# Shaping a nanobody against a phosphotransferase EIIB domain

The target is a phosphotransferase system EIIB component type 2/3 domain-containing protein from Bacillota.

Target sequence: MAEGKLILCVCGGGINTSLNAKNKINEYLSEQGIHDVEVIHAMIGDINPYRGRPNMVVVWMTQIDPTFDAPGVQGMSFVIGSKKAKAQLCEQIVQKLNEVCGG

Starting nanobody, numbered sequentially along the chain: QVQLVESGGGMVQPGGSLRLSCAASGFTVGNSDMSWVRRAPGKGPEWVSYIIARGGMTIYADSVKGRFTISRDNAKNTLYLQMNSLKPEDTALYYCARLEDSRYGLRIYWGQGTQVTVSS

A model of the two together, with the target as the first chain:
């Protein structure tokens, strides 16, 4: 396995919604003691190099692309949402990541 | 300078419909990401719907998908939320929000809110 665990946050319009999601997810991972996961953000026009990548979950700050071969979640609660909603979303993301990584 | 004024709230019976409006000034609605956000009594904010400036793509929370429709009229500089099949759990103060995405970060501008009450 050459590639590690990745959470890819994707913006459709501007850059800061995916950056906000990235920062909130990193905060959660740190609080949970999870240090083997990389979190990045990107514009939707720049995500094609990640297509087909293993060990990845996508957090969509735009409409989910069903043709992108990776599990995904809608991430807008990171921008506007209660603390509880954001924590639940982080739990979902980590769960999906563990599933795709075999464990 | 940025102002968002919500209207169209009221009391309706379950199963009813309401259309919320958000009159905007100080910016062009079509050039900003816009959202409807609600706050139920004793609860934190919950995003309801989002419309992306570029292309007008719309996104909905699972709790309202299929019942609510966000739209905008750029000529009137107005954002709308059509709410159908209303349920008691939709009772909340509904806010219009503008999301300004710049090199200085993300800033959110809020209106005063309009009350929606769905009583059985």
């Amino acid at each position: 396995m050459a590639e590690g665990k990745l959470i890819l946050c994707v913006c459709g319009g501007g850059i800061n919604t995916s950056l906000n999601a990235k920062n909130k997810i990193n905060e959660y991972l740190s609080e949970q003691g999870i240090h083997d996961v990389e979190v990045i953000h990107a514009m939707i026009g720049d995500i094609n190099p990640y297509r087909g990548r293993p060990n990845m979950v996508v957090v969509w700050m735009t409409q989910i692309d069903p043709t992108f071969d990776a599990p995904g979640v809608q991430g807008m609660s990171f921008v506007i949402g209660s603390k509880k909603a954001k924590a639940q979303l982080c739990e979902q993301i980590v769960q999906k990541l563990n599933e795709v990584c075999g464990g | 300078q940025v102002q968002l004024v919500e209207s169209g709230g009221g009391m309706v019976q379950p199963g009813g419909s309401l259309r919320l409006s958000c009159a905007a000034s100080g910016f062009t609605v079509g050039n900003s990401d816009m959202s409807w956000v609600r706050r139920a009594p004793g609860k934190g904010p919950e995003w309801v719907s989002y419309i992306i400036a570029r292309g007008g793509m719309t996104i909905y929370a699972d709790s309202v998908k299929g019942r609510f429709t966000i739209s905008r009229d750029n000529a009137k500089n107005t954002l709308y939320l059509q709410m159908n099949s209303l349920k008691p759990e939709d009772t909340a103060l509904y806010y219009c929000a503008r999301l300004e995405d710049s090199r200085y970060g993300l800033r959110i501008y809020w209106g005063q809110g309009t009350q929606v009450t769905v009583s059985s």

Every structure and binding effect here is computed rather than measured.

## The edges of CDR2 and CDR3

The first trial pairs M to F at position 57 with G to A at position 105. The binder's M57 rests against target Q63, while its G105 grazes target N16. Is it true that the pair impairs recognition? Yes, predicted recognition suffers, so the starting design remains the incumbent, the best so far. F57 still meets target Q63, and the A105 backbone hydrogen-bonds to target N16, so the contacts don't explain the loss.

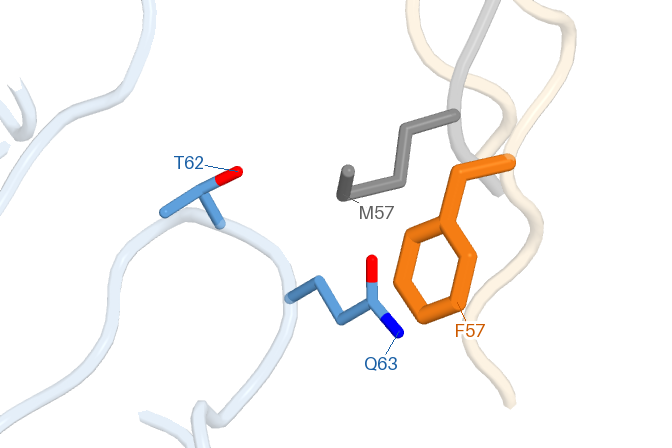
M to F at position 57, with the old side chain gray, the new one orange, and target T62 and Q63 blue. These views use one predicted model apiece and draw its polar contacts as dashes; a bond that most other predictions lack is treated as absent in the text.

Does G to N at position 105, replacing that glycine beside target N16, give better affinity than the incumbent has? No, predicted affinity is about equal, and glycine stays. N105 finds no lasting partner. The binder gains packing on target I15 but loses hydrogen bonds to target N16, changes that may cancel.

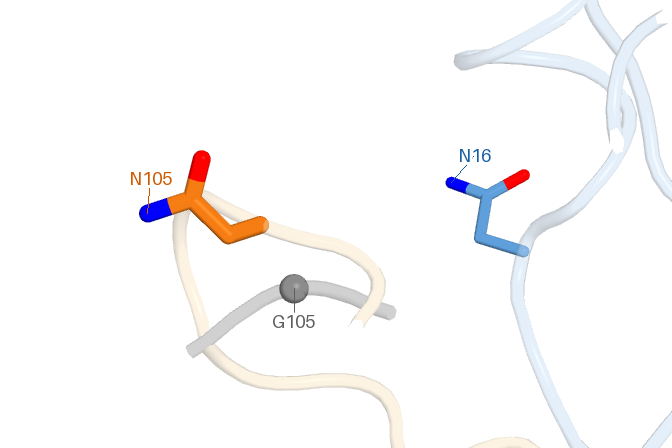
G to N at position 105, beside target N16.

The binder's G55, in CDR2, has no stable contact with the target. What is the effect of G to S at position 55? It is favourable: predicted binding improves, and this becomes the incumbent. Serine makes no stable contact either, and binder W47 loses its hold on target S77. The contacts offer no explanation, though serine might steady the loop.

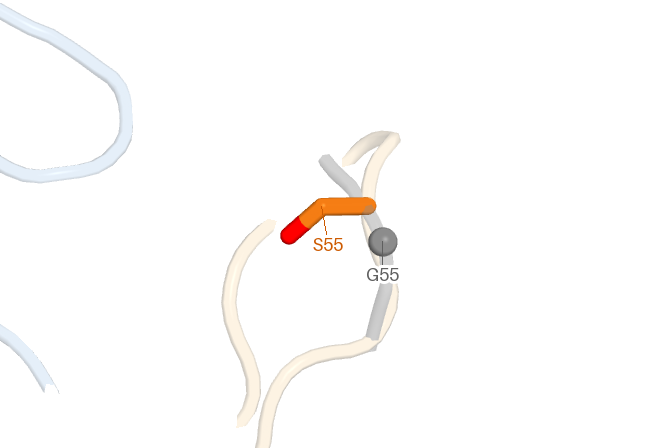
G to S at position 55, with no target residue close enough to draw.

Nearby, binder I59 leans on target T62. Does I to K at position 59 gain or lose affinity? It loses a great deal of predicted affinity, and isoleucine stays. No reliable bound arrangement emerges, so there are no new contacts to read. A charged side chain may be costly where a hydrophobic one sat.

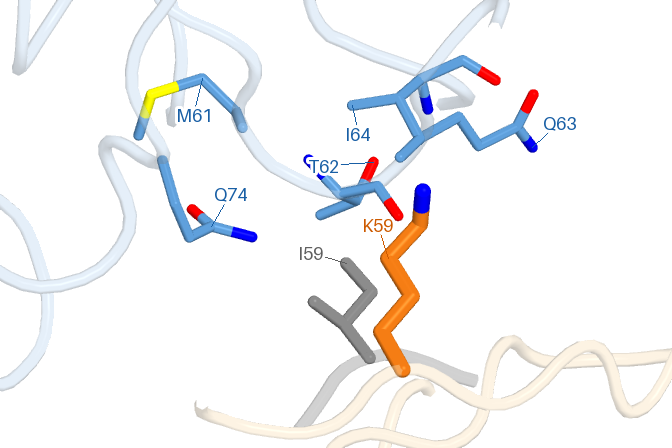
I to K at position 59, near target T62, Q63 and Q74.

## CDR1 and the acidic stretch of CDR3

The binder's D33, in CDR1, has no consistent partner on the target. Could D to M at position 33 give a tighter hold? Yes, the modelled hold tightens, and the mutation is kept. M33 brushes target T17 and M76, binder W47 regains its hydrogen bond to target S77, and binder Y50 forms one to the target's M76 backbone. Removing a charge near hydrophobic surface probably helps these neighbours settle.

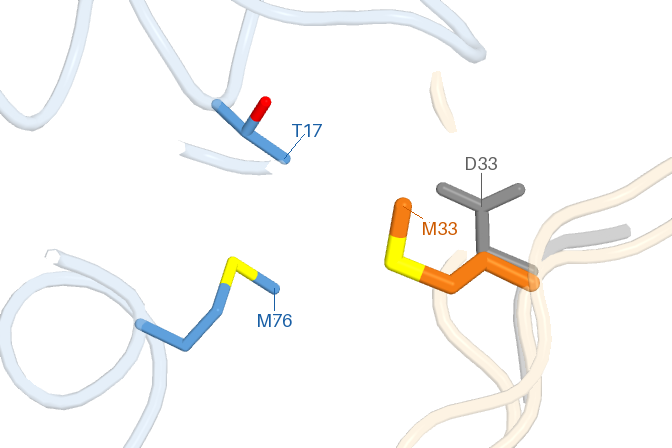
D to M at position 33, with target T17 and M76.

E to D at position 100 shortens a CDR3 side chain that makes no lasting target contact. Is it true that this impairs recognition? No, predicted recognition holds steady, and the incumbent stands. D100 also stays unengaged, which may explain the tolerance, although binder L106 slips off target T17 and V79.

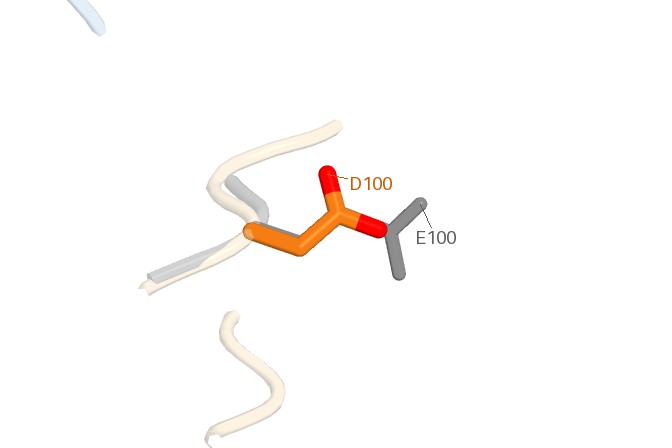
E to D at position 100, with no target residue near enough to show.

The next trial combines L to T at position 99 with D to E at position 101. Binder L99 skims target V79 and I80. Binder D101 sits against target G14 and N16, hydrogen-bonding to N16 and to the backbone of I15 and N16. Does the pair improve affinity? No, predicted affinity is far poorer, and both are dropped. T99 makes only glancing contacts, E101 keeps just the backbone bond to target N16 while packing there and on I15, and binder S102 loses its bond to N16. A weakened polar network may contribute, but this trial cannot separate the mutations.

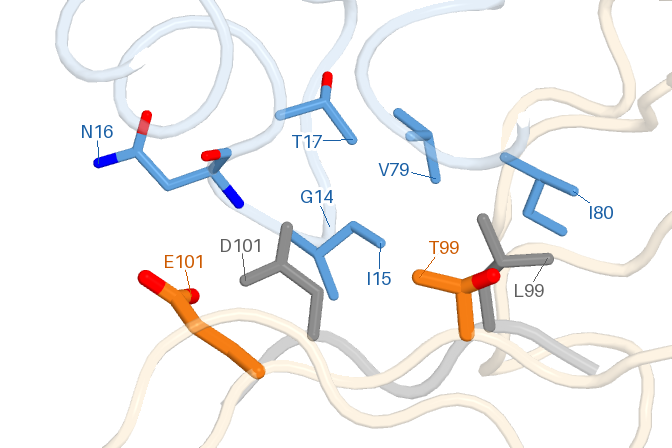
L to T at position 99 and D to E at position 101, with target I15, N16, V79 and I80.

## Around target T62 and I80

In CDR2, binder I52 lightly touches target G13 and T62. How does I to A at position 52 affect binding? Unfavourably: predicted binding suffers, and isoleucine stays. Alanine has no steady contact, and binder W47 and Y50 lose their hydrogen bonds to target S77 and M76. Bulk here may support the neighbouring interface.

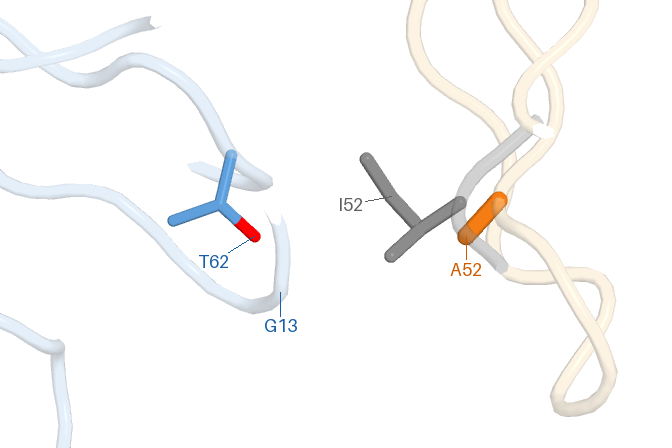
I to A at position 52, with target G13 and T62.

Binder N31 has no regular target contact, while M57 lies against target Q63. Does N to S at position 31, together with M to Y at position 57, gain or lose affinity? It loses predicted affinity, so neither is kept. Y57 only grazes target Q63, and the backbone of binder T58 loses its hydrogen bond to that residue. Flexible methionine may fit better than a ring, though both aromatic replacements come with a second mutation.

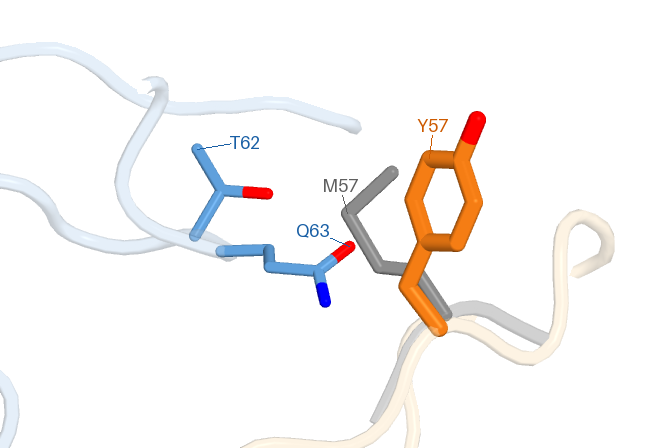
M to Y at position 57, beside target T62 and Q63.

In CDR3, binder I108 presses against target I80. Could I to F at position 108 tighten the hold? No, the modelled hold stays similar, and the incumbent remains. F108 reaches both target V79 and I80, but binder L106 gives up V79, so packing seems largely redistributed.

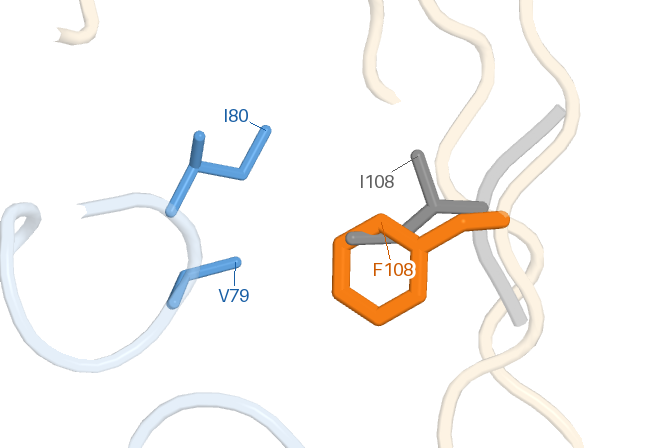
I to F at position 108, with target V79 and I80.

Now I to T at position 52 comes with S to Y at position 102. Binder I52 brushes target G13 and T62, and the S102 backbone hydrogen-bonds to target N16. Is it true that recognition is impaired? Yes, predicted recognition falls sharply, and the pair is discarded. T52 has no stable contact, Y102 merely skims target N16, and binder Y50 loses its bond to target M76. Either mutation, or both, could be responsible.

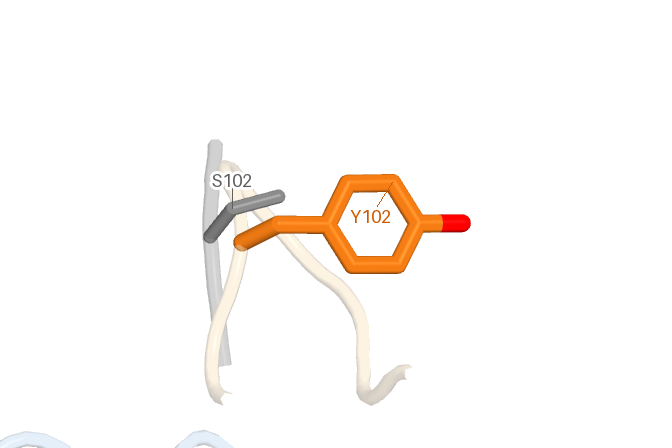
S to Y at position 102, with no target residue close enough to draw.

Another trial joins T to P at position 28, a CDR1 site without steady target contact, to I to A at position 52, where isoleucine grazes target G13 and T62. Does this beat the incumbent's affinity? No, predicted affinity is poorer, and neither is kept. Neither new residue engages the target, and binder W47 and Y50 again lose their hydrogen bonds. The resemblance to alanine alone suggests that it drives the loss.

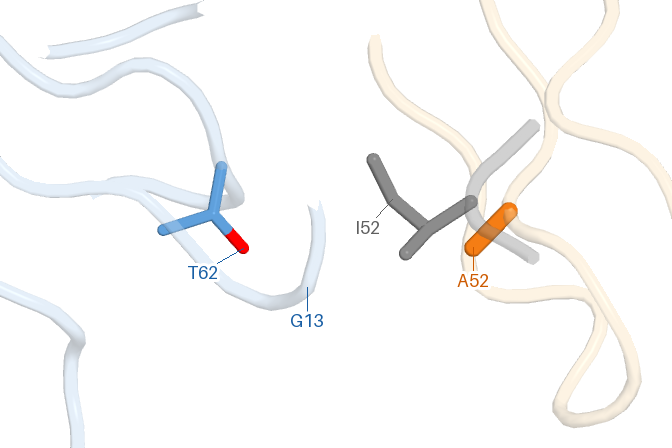
I to A at position 52, near target G13 and T62.

Binder L106 rests on target T17 and V79, while I52 still only brushes target G13 and T62. What is the effect of I to F at position 52 plus L to I at position 106? It is favourable: predicted binding improves, and both enter the incumbent. F52 settles against target T62, I106 spans target I15, T17, N20 and V79, and binder M33 now meets I15 too. Fuller hydrophobic packing is a plausible reason, though neither mutation can claim the credit alone.

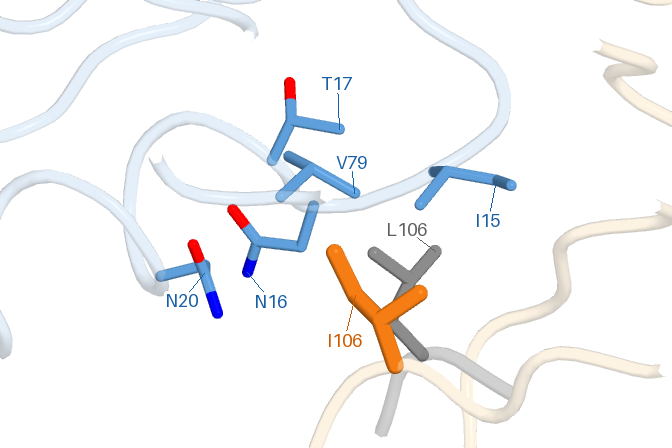
L to I at position 106, among target I15, T17, N20 and V79.

## The surface between target M61 and I15

With binder F52 lying against target T62, does F to Y at position 52 gain or lose affinity? Neither: predicted affinity is conserved, and phenylalanine stays. Tyrosine exchanges that packing for a hydrogen bond to the target's M61 backbone, apparently an even trade.

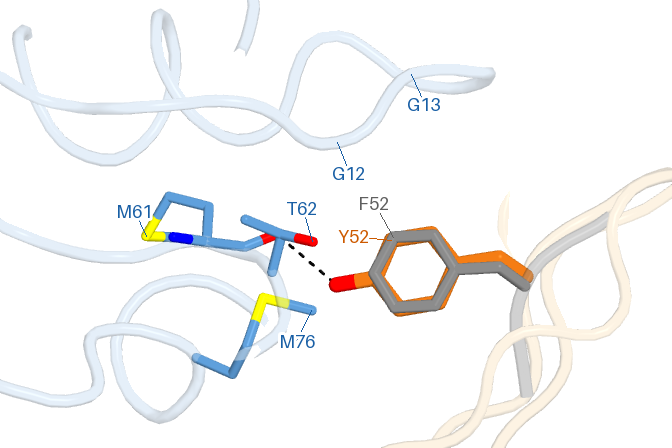
F to Y at position 52, with target M61, T62 and M76.

Binder F52 contacts target T62, while D101 sits against target I15 and N16 and bonds to the latter's backbone. Could F to W at position 52, with D to E at position 101, give a tighter hold? No, the computed hold is similar, and the incumbent stands. W52 covers target M61, T62 and M76, and E101 reproduces aspartate's contacts. Glutamate seems tolerable here, hinting that its earlier poor showing involves the threonine at binder position 99 or the different surroundings.

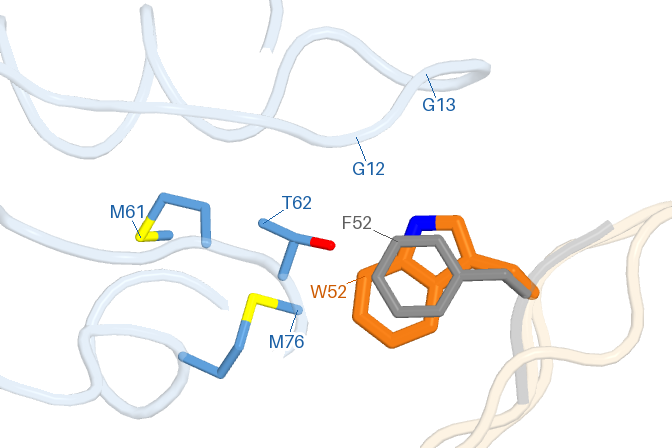
F to W at position 52, with target M61, T62 and M76.

Binder G30, in CDR1, makes no sustained target contact. How does G to S at position 30 affect binding? The effect is neutral: predicted binding is essentially unaltered, and glycine stays. Serine finds no partner either, which probably explains the indifference.

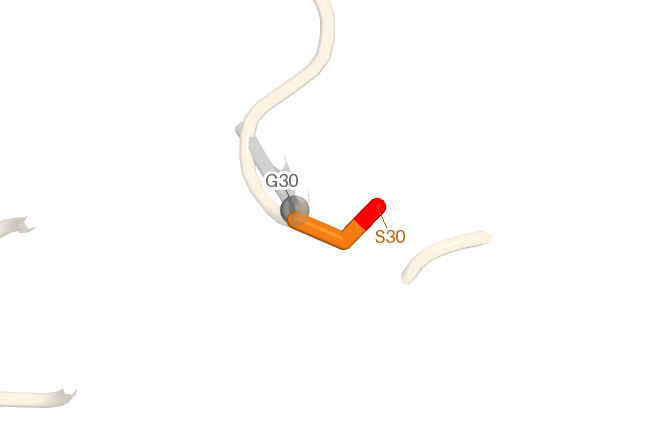
G to S at position 30, with no target residue near enough to show.

Binder M33 nestles against target I15. Does M to L at position 33 give better affinity than the incumbent has? No, predicted affinity is about equal, so methionine remains. Leucine meets the same residue, suggesting that either hydrophobic side chain serves.

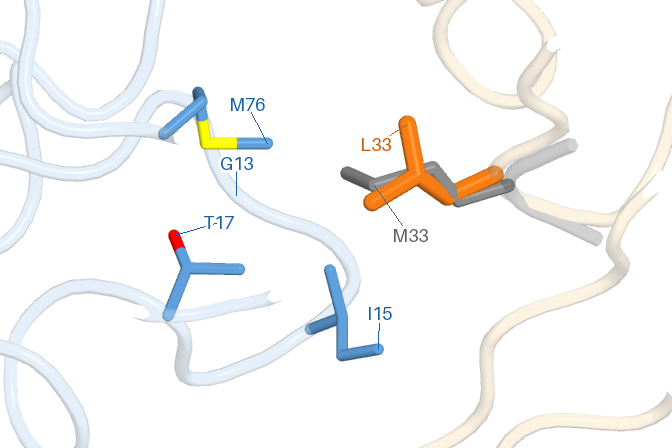
M to L at position 33, with target I15, T17 and M76.

## What the target wants from a binder

The best design carries D to M at position 33, I to F at position 52, G to S at position 55 and L to I at position 106. It is predicted to bind far better than the start, with a confidently modelled interface.

Final sequence: QVQLVESGGGMVQPGGSLRLSCAASGFTVGNSMMSWVRRAPGKGPEWVSYIFARSGMTIYADSVKGRFTISRDNAKNTLYLQMNSLKPEDTALYYCARLEDSRYGIRIYWGQGTQVTVSS

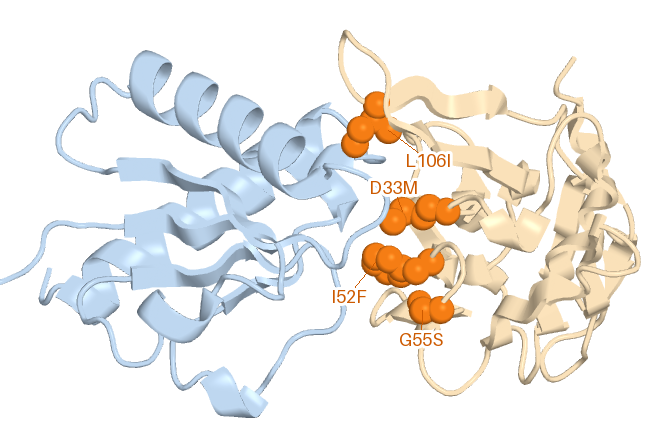
The final complex, with the target pale blue, the binder pale orange and the changed side chains as orange spheres.

The predictions favour hydrophobic cover for target M76, V79 and I80. Binder V37, W47, Y50, L99, I108 and W110 surround I80, while binder P45, W47 and Y50 hydrogen-bond to target S82, S77 and M76, respectively. The framework residues and Y50 are never varied, so their value is inferred from contacts alone.

Near target I15 and N16, the predictions favour a binder with methionine or leucine at 33, an aliphatic residue at 106, and an acidic residue at 101 that reaches the target backbone. In CDR2, they favour serine over glycine at 55 and bulk at 52, where designs with phenylalanine, tyrosine or tryptophan fare alike.

They argue against alanine at 52, aspartate at 33 and especially lysine at 59. Aromatic rings at 57, alanine at 105, threonine at 52 or 99, and tyrosine at 102 also warrant caution, although each appears only alongside another mutation.